Nanobody design against a Neisseria branched-chain amino acid ABC transporter

Target, from the Neisseria branched-chain amino acid ABC transporter (possibly a single domain): MPNAYEEYQTALRQIDELMAYLRSHQSPACALAEEEDAVLIRLADWKTDLRPQHRAAMLEIGRYYQRYIESGGQS

Starting nanobody, numbered sequentially along the chain: QVQLVESGGGLVQPGGSLRLSCAASGFTLSKFGNYWVRQAPGKGPEWLSHMNRAGDLIKYTDSVKGRFTISRDNAKNTLYLQMNSLKPDDTAVYYCVAEDVFESGLYYWGQGTQVTVSS

Co-folded model of the target and the binder:
């Protein structure tokens, strides 16, 4: 099992990748852009203030990463 | 106790303006994501605007872009919604919402304030 600090370092990297992806792929004209906007706003707060004890947030970051990075490039 | 209290609603003519306030007590608004949400009769809730904790990233739903402005005064622990060019379709109860972005699913809601836009 990776230790809490390894999980935290992974989450920090995932935040950067997610923000880069969502900034480059947002559509100005669709309902999905509103959902993507909400995710981007949360990622900005996480990039600034995420700490290793924020395990629920790290899990949520991982779920967004799976959705947008691991799955989004396949559809 | 944790509380959000909206004020500033009322009756206004089309084309008019209102400024809503949301005073927070028992917690610091700038430690949370902040939203304005409205619910009109016969409709589901509509999430109008979102501000991050730092206040430097703000988003609006399309129906209010260019007409509504979210802002926050951290010294007064108060969130605002400036509403301009009001239309009858803006008639709704308006809620202030705070999200703990580190505790998924944790939201605090105010009681709401009624806005009625009618000639």
């Amino acid at each position: 099992m990776p230790n809490a600090y390894e999980e935290y370092q992974t989450a920090l990297r995932q935040i950067d990748e997610l923000m880069a992806y969502l900034r480059s792929h947002q559509s100005p004209a669709c309902a999905l852009a509103e959902e993507e906007d909400a995710v981007l706003i949360r990622l900005a707060d996480w990039k600034t203030d995420l700490r290793p004890q924020h395990r629920a947030a790290m899990l949520e970051i991982g779920r967004y990463y799976q959705r947008y990075i691991e799955s989004g490039g396949q559809s | 106790q944790v509380q959000l209290v909206e004020s500033g609603g009322g009756l206004v003519q089309p084309g008019g303006s209102l400024r809503l306030s949301c005073a927070a007590s028992g917690f610091t608004l700038s430690k949370f994501g902040n939203y304005w949400v409205r619910q009109a009769p016969g409709k589901g809730p509509e999430w109008l605007s979102h501000m991050n904790r730092a206040g430097d990233l703000i988003k609006y739903t399309d129906s209010v872009k260019g007409r509504f402005t979210i802002s926050r005064d951290n010294a007064k622990n108060t969130l605002y919604l400036q509403m301009n060019s009001l239309k009858p379709d803006d008639t709704a109860v308006y809620y202030c919402v705070a999200e703990d972005v580190f505790e998924s699913g944790l939201y605090y809601w105010g009681q709401g304030t009624q806005v009625t836009v009618s000639s």

Everything said here about structure and binding comes from computational prediction, not from measurement.

The first candidate carries F102L in the nanobody's CDR3 and is level with the starting design by the score. F102 rests against target W46, D49, L50 and H54, while the smaller leucine reaches only D49 and H54. Nearby, binder V101 settles against target W46 and binder E103 hydrogen bonds to target H54, which may make up the difference. The starting design remains the incumbent.

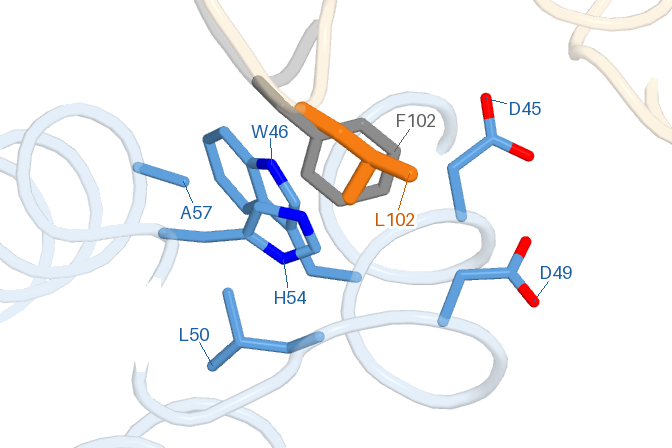
F102L beside target W46, D49, L50 and H54, with the old side chain in gray, the new one in orange and target residues in blue. Only one of the repeated predictions is pictured each time, with dashes for its possible hydrogen bonds; the text counts only contacts that most of the models share.

F102Y, at the same position, is expected to be a weaker binder. Tyrosine adds only a hydroxyl to the ring, yet the nanobody can no longer be placed reliably on the target. A polar tip may be awkward to accommodate near target W46 and L50, though there are no dependable contacts to confirm this.

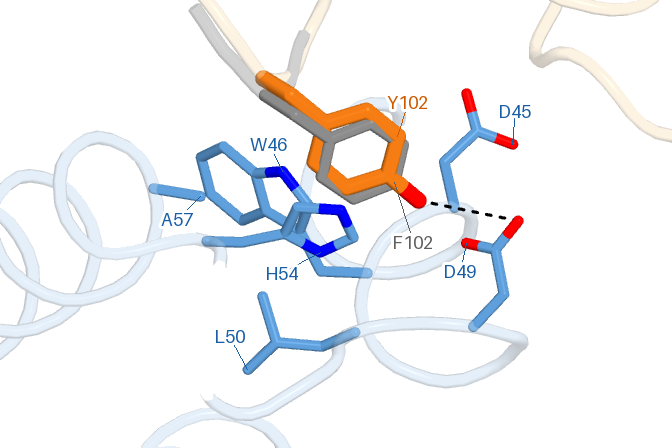
F102Y with target W46, D49, L50 and H54.

With R53H in CDR2, the candidate is far superior by the score. Histidine keeps the backbone hydrogen bond and side-chain contact with target D45, and replaces arginine's salt bridge to D49 with a hydrogen bond. Binder N52 and the backbone of binder A54 now also hydrogen bond to D45. The shorter side chain plausibly lets the loop close around this aspartate, outweighing the loss of binder K59's salt bridge to target D37 and F102's contact with target L50. R53H becomes the incumbent.

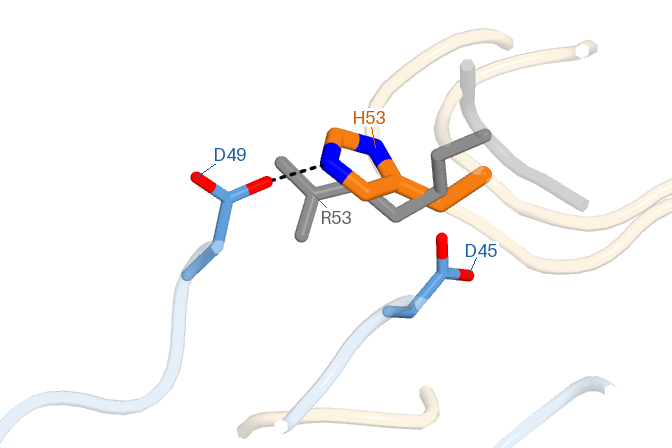
R53H with target D45 and D49.

G33H/F102W changes CDR1 and CDR3 together and is inferior to the new incumbent by the score. Where glycine had no lasting contact, H33 lies against target I41 and R42 and hydrogen bonds to D45. W102 gives up target D45 but adds L50 and A57. However, binder Y35 loses its hydrogen bond to target R42, binder T61 loses its bond to target E34, and binder K59 leaves target I41. The added bulk may be displacing existing contacts.

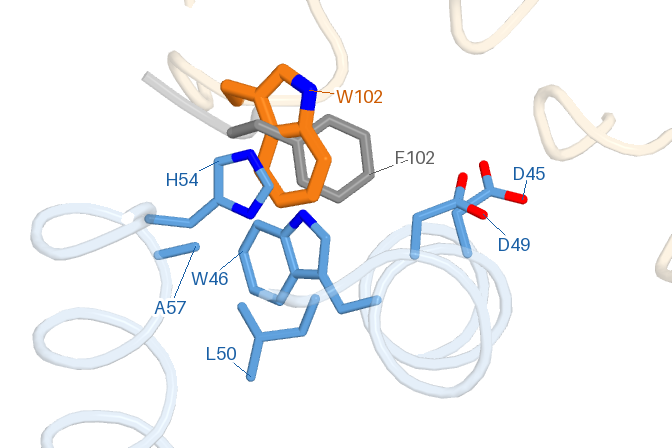
The F102W part of G33H/F102W, with target W46, D49, L50, H54 and A57.

The G33H/V101I candidate is expected to be a much weaker binder. H33 makes the same contacts as before, and I101 keeps valine's backbone hydrogen bond to target W46 without adding anything. Binder Y35 again loses target R42, and binder F102 comes away from target D45. Two enlarged side chains may crowd this region, but neither can be blamed individually from this result.

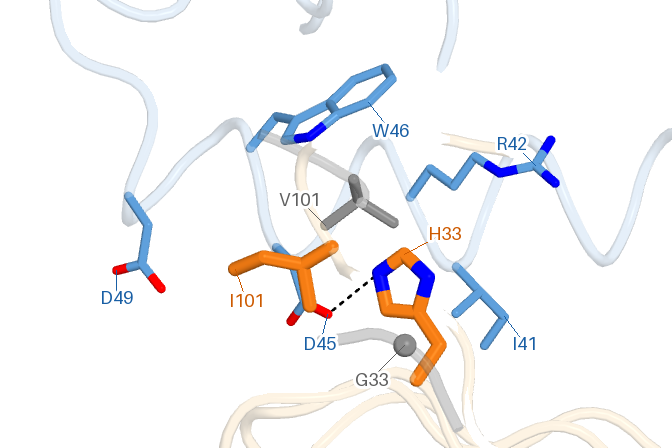
V101I and G33H with target I41, R42, D45 and W46.

L57I/F102W is far inferior by the score. In the incumbent, CDR2 residue L57 touches target I41, and F102 lies along target D45, W46, D49 and H54. Both replacements are hydrophobic, like the originals, but the predicted complex is too uncertain to show what either does.

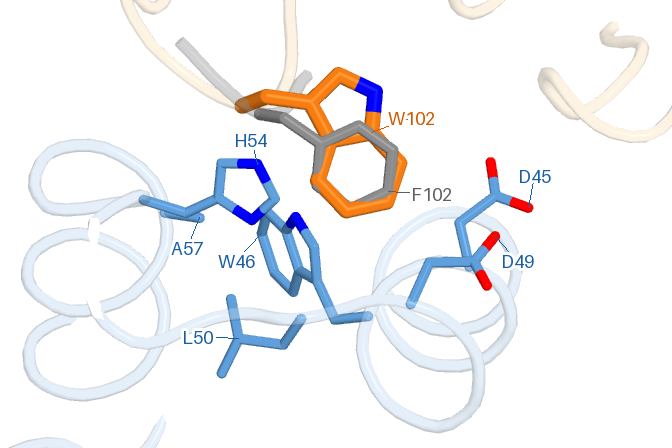
The F102W part of L57I/F102W, with target D45, W46, D49 and H54.

F102W alone is also expected to be a much weaker binder, again without a trustworthy placement. The tryptophan is therefore enough to account for the preceding result, which says little about L57I. Its larger ring system seems hard to fit with the surrounding loops as they are in this incumbent.

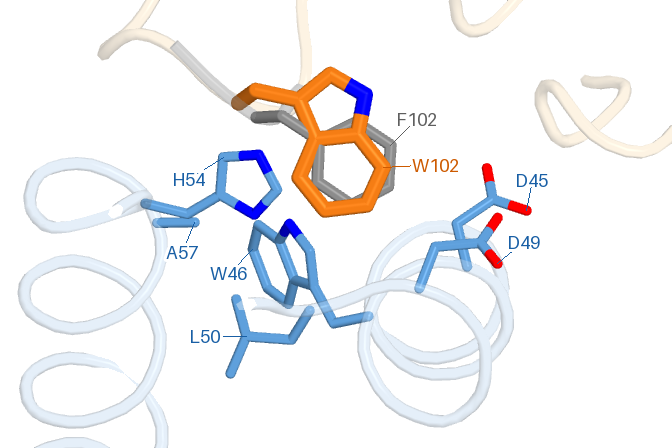
F102W with target D45, W46, D49, L50 and H54.

On its own, G33H is inferior by the score. The histidine once more meets target I41, R42 and D45, while binder Y35 loses its bond to R42, K59 loses I41 and F102 loses D45. Binder framework residue E46 also ends up near the like-charged target E34. Filling the space beside the glycine appears to shift this nanobody at a cost greater than the new contacts repay.

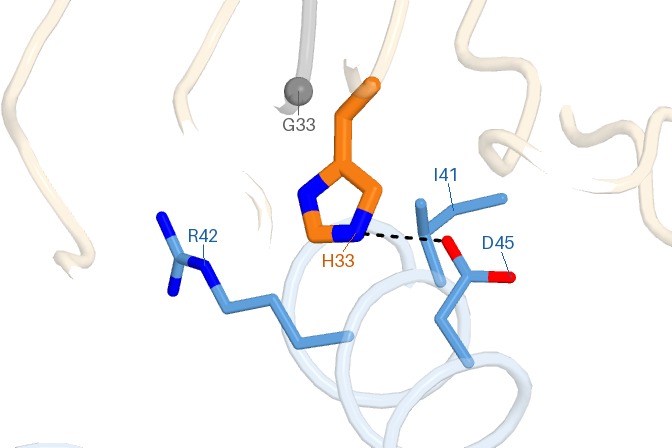
G33H with target I41, R42 and D45.

Combining G33H/F102W/S104G gives a candidate expected to be a much weaker binder. Neither G33 nor CDR3 residue S104 holds a steady target contact in the incumbent. G33H/F102W still had a defined binding geometry, and adding S104G removes it, which suggests that the serine matters indirectly.

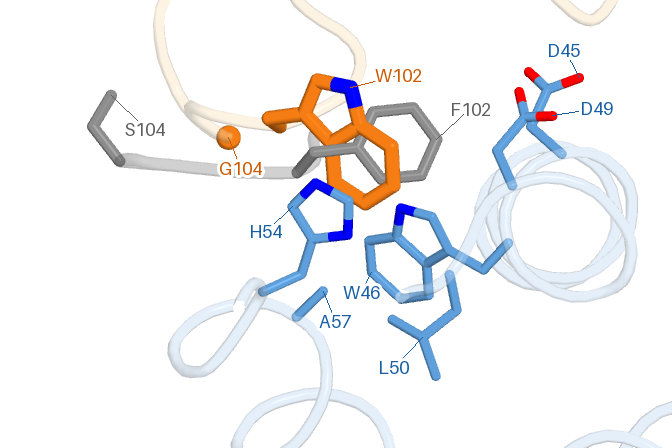
F102W and S104G from the triple mutant, with target W46, D49, L50 and H54.

By the score, F102W/S104G falls far below the incumbent. The model cannot settle on an arrangement, so nothing can be said to replace F102's contacts. F102W alone behaves the same way, and any extra freedom that glycine gives CDR3 does not rescue it.

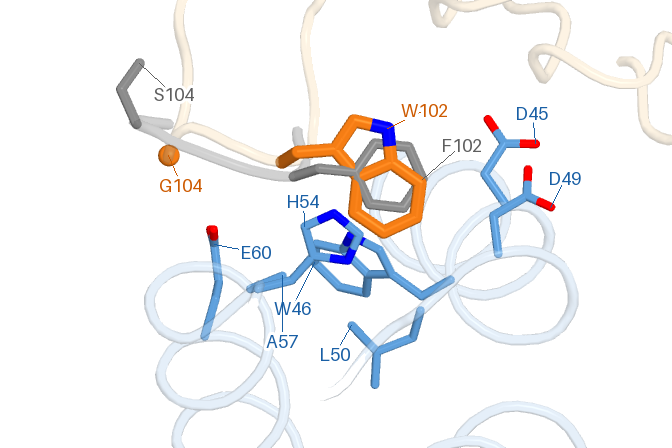
F102W and S104G with target W46, D49, H54 and E60.

S104G by itself is expected to be a much weaker binder. The contacts do not explain this: neither serine nor glycine steadily touches the target, and binder V101 and F102 even gain contact with target W46 and L50, respectively. One possibility is that glycine makes CDR3 too flexible to hold its shape.

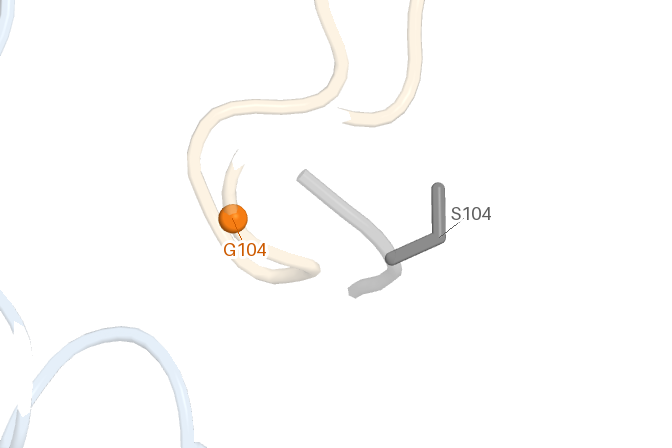
S104G, with the old binder laid onto the new pose and no target residue close enough to be drawn.

V101I alone leaves the score essentially unchanged. Isoleucine keeps the backbone hydrogen bond to target W46, and its longer side chain now fits against R42, D45 and W46. The extra contact brings no clear benefit, so the mutation is tolerated here but not carried forward.

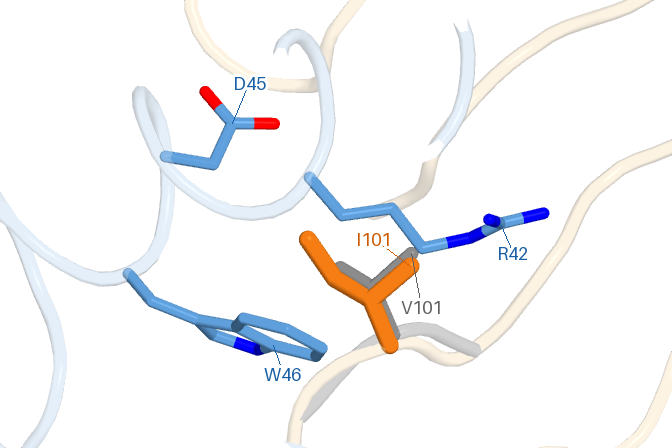
V101I with target R42, D45 and W46.

The triple mutant H50M/K59Y/E103I is far inferior by the score and has no reliable docked position. In the incumbent, binder H50 covers target A38 and I41, K59 lies against target D37 and I41, and E103 hydrogen bonds to target H54. Isoleucine cannot make that side-chain bond, and tyrosine removes a positive charge beside D37, but the three effects cannot be separated.

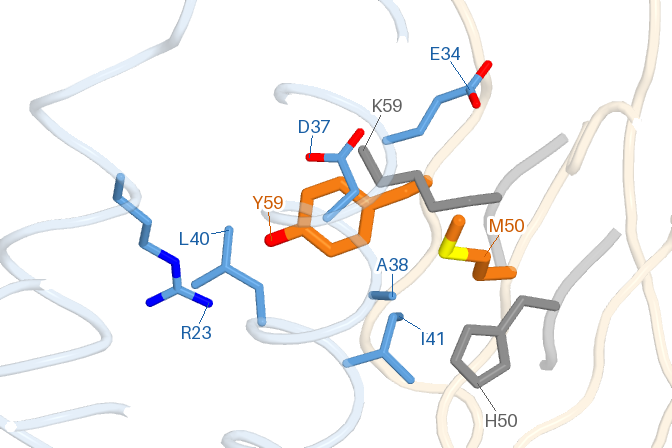
K59Y and H50M with target E34, D37, A38 and I41.

L57Y/K59L, both in CDR2, is expected to be a much weaker binder. Y57 keeps target I41 and adds A44, L59 keeps target D37 and I41, and binder H50 loses target A38. These modest changes hardly explain so large a drop. Leucine may be a poor neighbor for the acidic D37, or the tyrosine may push the nanobody out of position.

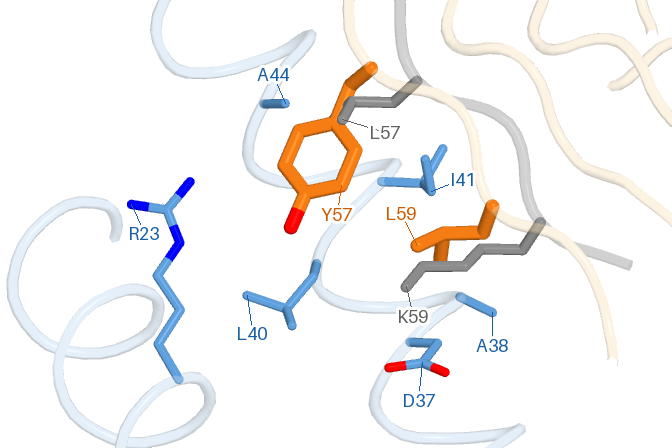
L57Y and K59L with target D37, A38, I41 and A44.

Three CDR3 mutations, E99L/F102E/Y107D, make the candidate far inferior by the score. In the incumbent, target R42 forms a salt bridge with binder E99 and a hydrogen bond with binder Y107. The candidate replaces both partners and puts a negative charge at position 102, previously next to target D45 and D49. Any of these could explain why no convincing complex emerges.

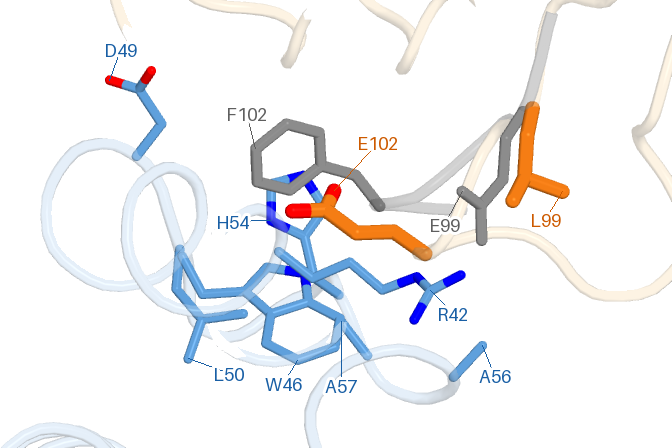
F102E and E99L, with the variant laid onto the earlier design's pose, near target R42, W46, D49 and H54.

H53F/L57I/V101I is expected to be a stronger binder. F53 keeps the backbone hydrogen bond to target D45 and lies against D45 and D49, without histidine's hydrogen bond to D49. I57 stays on target I41, I101 touches R42, D45 and W46, and binder F102 regains target L50. Binder N52 and A54 lose their bonds to D45, so closer nonpolar packing may be compensating for lost polar contacts. V101I was neutral alone, which points to the CDR2 changes or to the combination. This candidate becomes the incumbent.

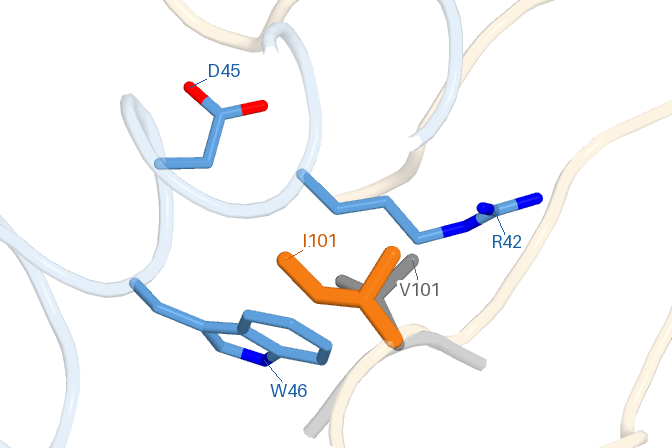
The V101I part of H53F/L57I/V101I, with target R42, D45 and W46.

Against this incumbent, F53K/A54G/I101P is far inferior by the score, and its position on the target is unresolved. Lysine removes the ring lying on target D45 and D49, and glycine may loosen CDR2 where binder A54 only grazes D45. Proline restricts the backbone and has no amide hydrogen, which could disrupt the bond from position 101 to target W46. The individual contributions are unknown.

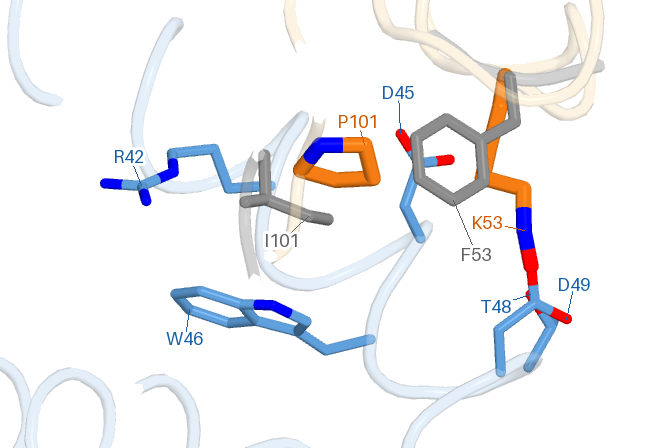
I101P and F53K with target R42, D45, W46 and D49.

G33H/F102W, now made on the incumbent carrying F53, I57 and I101, is superior by the score. H33 meets target I41 and R42 and hydrogen bonds to D45, while W102 keeps target W46, D49, L50 and H54 and adds A57. Binder N52 regains D45 and binder S104 hydrogen bonds to target E60, although F53 leaves D49 and I101 leaves D45. This time binder Y35 and T61 keep their bonds to target R42 and E34. The intervening mutations seem to let the same pair fit without disturbing these anchors, and the candidate takes over as incumbent.

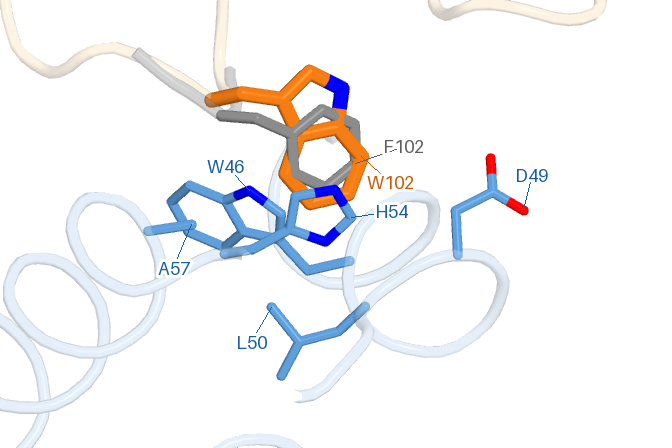
The F102W part of G33H/F102W, with target W46, D49, L50, H54 and A57.

H33G/E99G/W102F is expected to be a much weaker binder, with no dependable model of the complex. Two of its mutations simply restore the previous incumbent, which docked well, so E99G is the only difference from that design. Losing the salt bridge to target R42 is the likely cause, perhaps compounded by a more flexible CDR3.

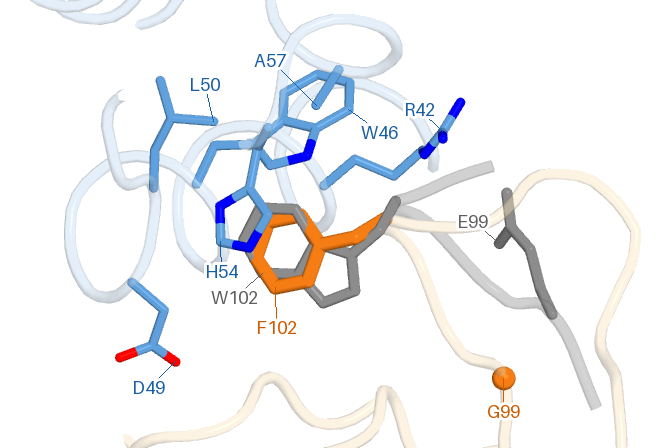
W102F and E99G with target R42, W46, D49, L50 and H54.

The best design overall carries G33H/R53F/L57I/V101I/F102W. It has a confidently modelled interface and is expected to be a much stronger binder than the starting nanobody.

Its sequence: QVQLVESGGGLVQPGGSLRLSCAASGFTLSKFHNYWVRQAPGKGPEWLSHMNFAGDIIKYTDSVKGRFTISRDNAKNTLYLQMNSLKPDDTAVYYCVAEDIWESGLYYWGQGTQVTVSS

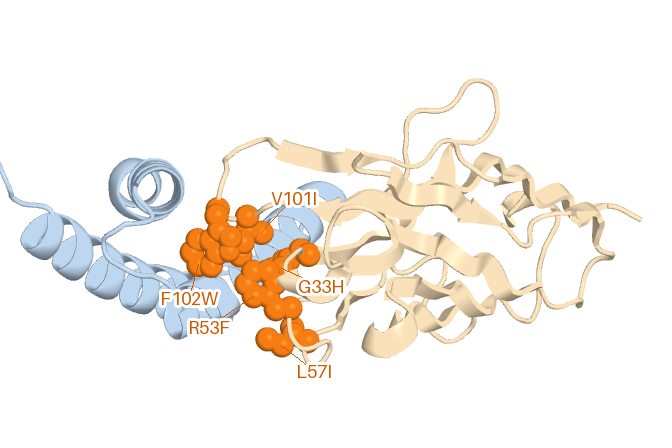
The whole final complex, with the target in pale blue, the binder in pale orange and side chains that differ from the start as orange spheres.

The predictions favor a binder that surrounds target R42 and D45. R42 wants the acidic side chain of binder E99, supported by hydrogen bonds from Y35 and Y107. D45 takes hydrogen bonds from binder H33, N52 and the backbone of position 53, where histidine is preferred to arginine and phenylalanine serves in the best combination. On one side, binder H50, I57 and K59 cover target I41, with the lysine beside target D37 and binder T61 bonding to target E34. On the other, a branched hydrophobic residue at binder position 101 keeps a backbone bond to target W46, and a hydrophobic residue at 102 covers the patch around target W46, L50 and H54.

The predictions disfavor glycine at binder positions 99 and 104 and tyrosine at 102. Combinations that replace K59, put an acid at 102 or put proline at 101 also fare poorly, though those mutations are never isolated. H33 and W102 are favored only as a pair in the design that already has F53, I57 and I101, so added bulk is best judged by whether the existing bonds to the target survive it.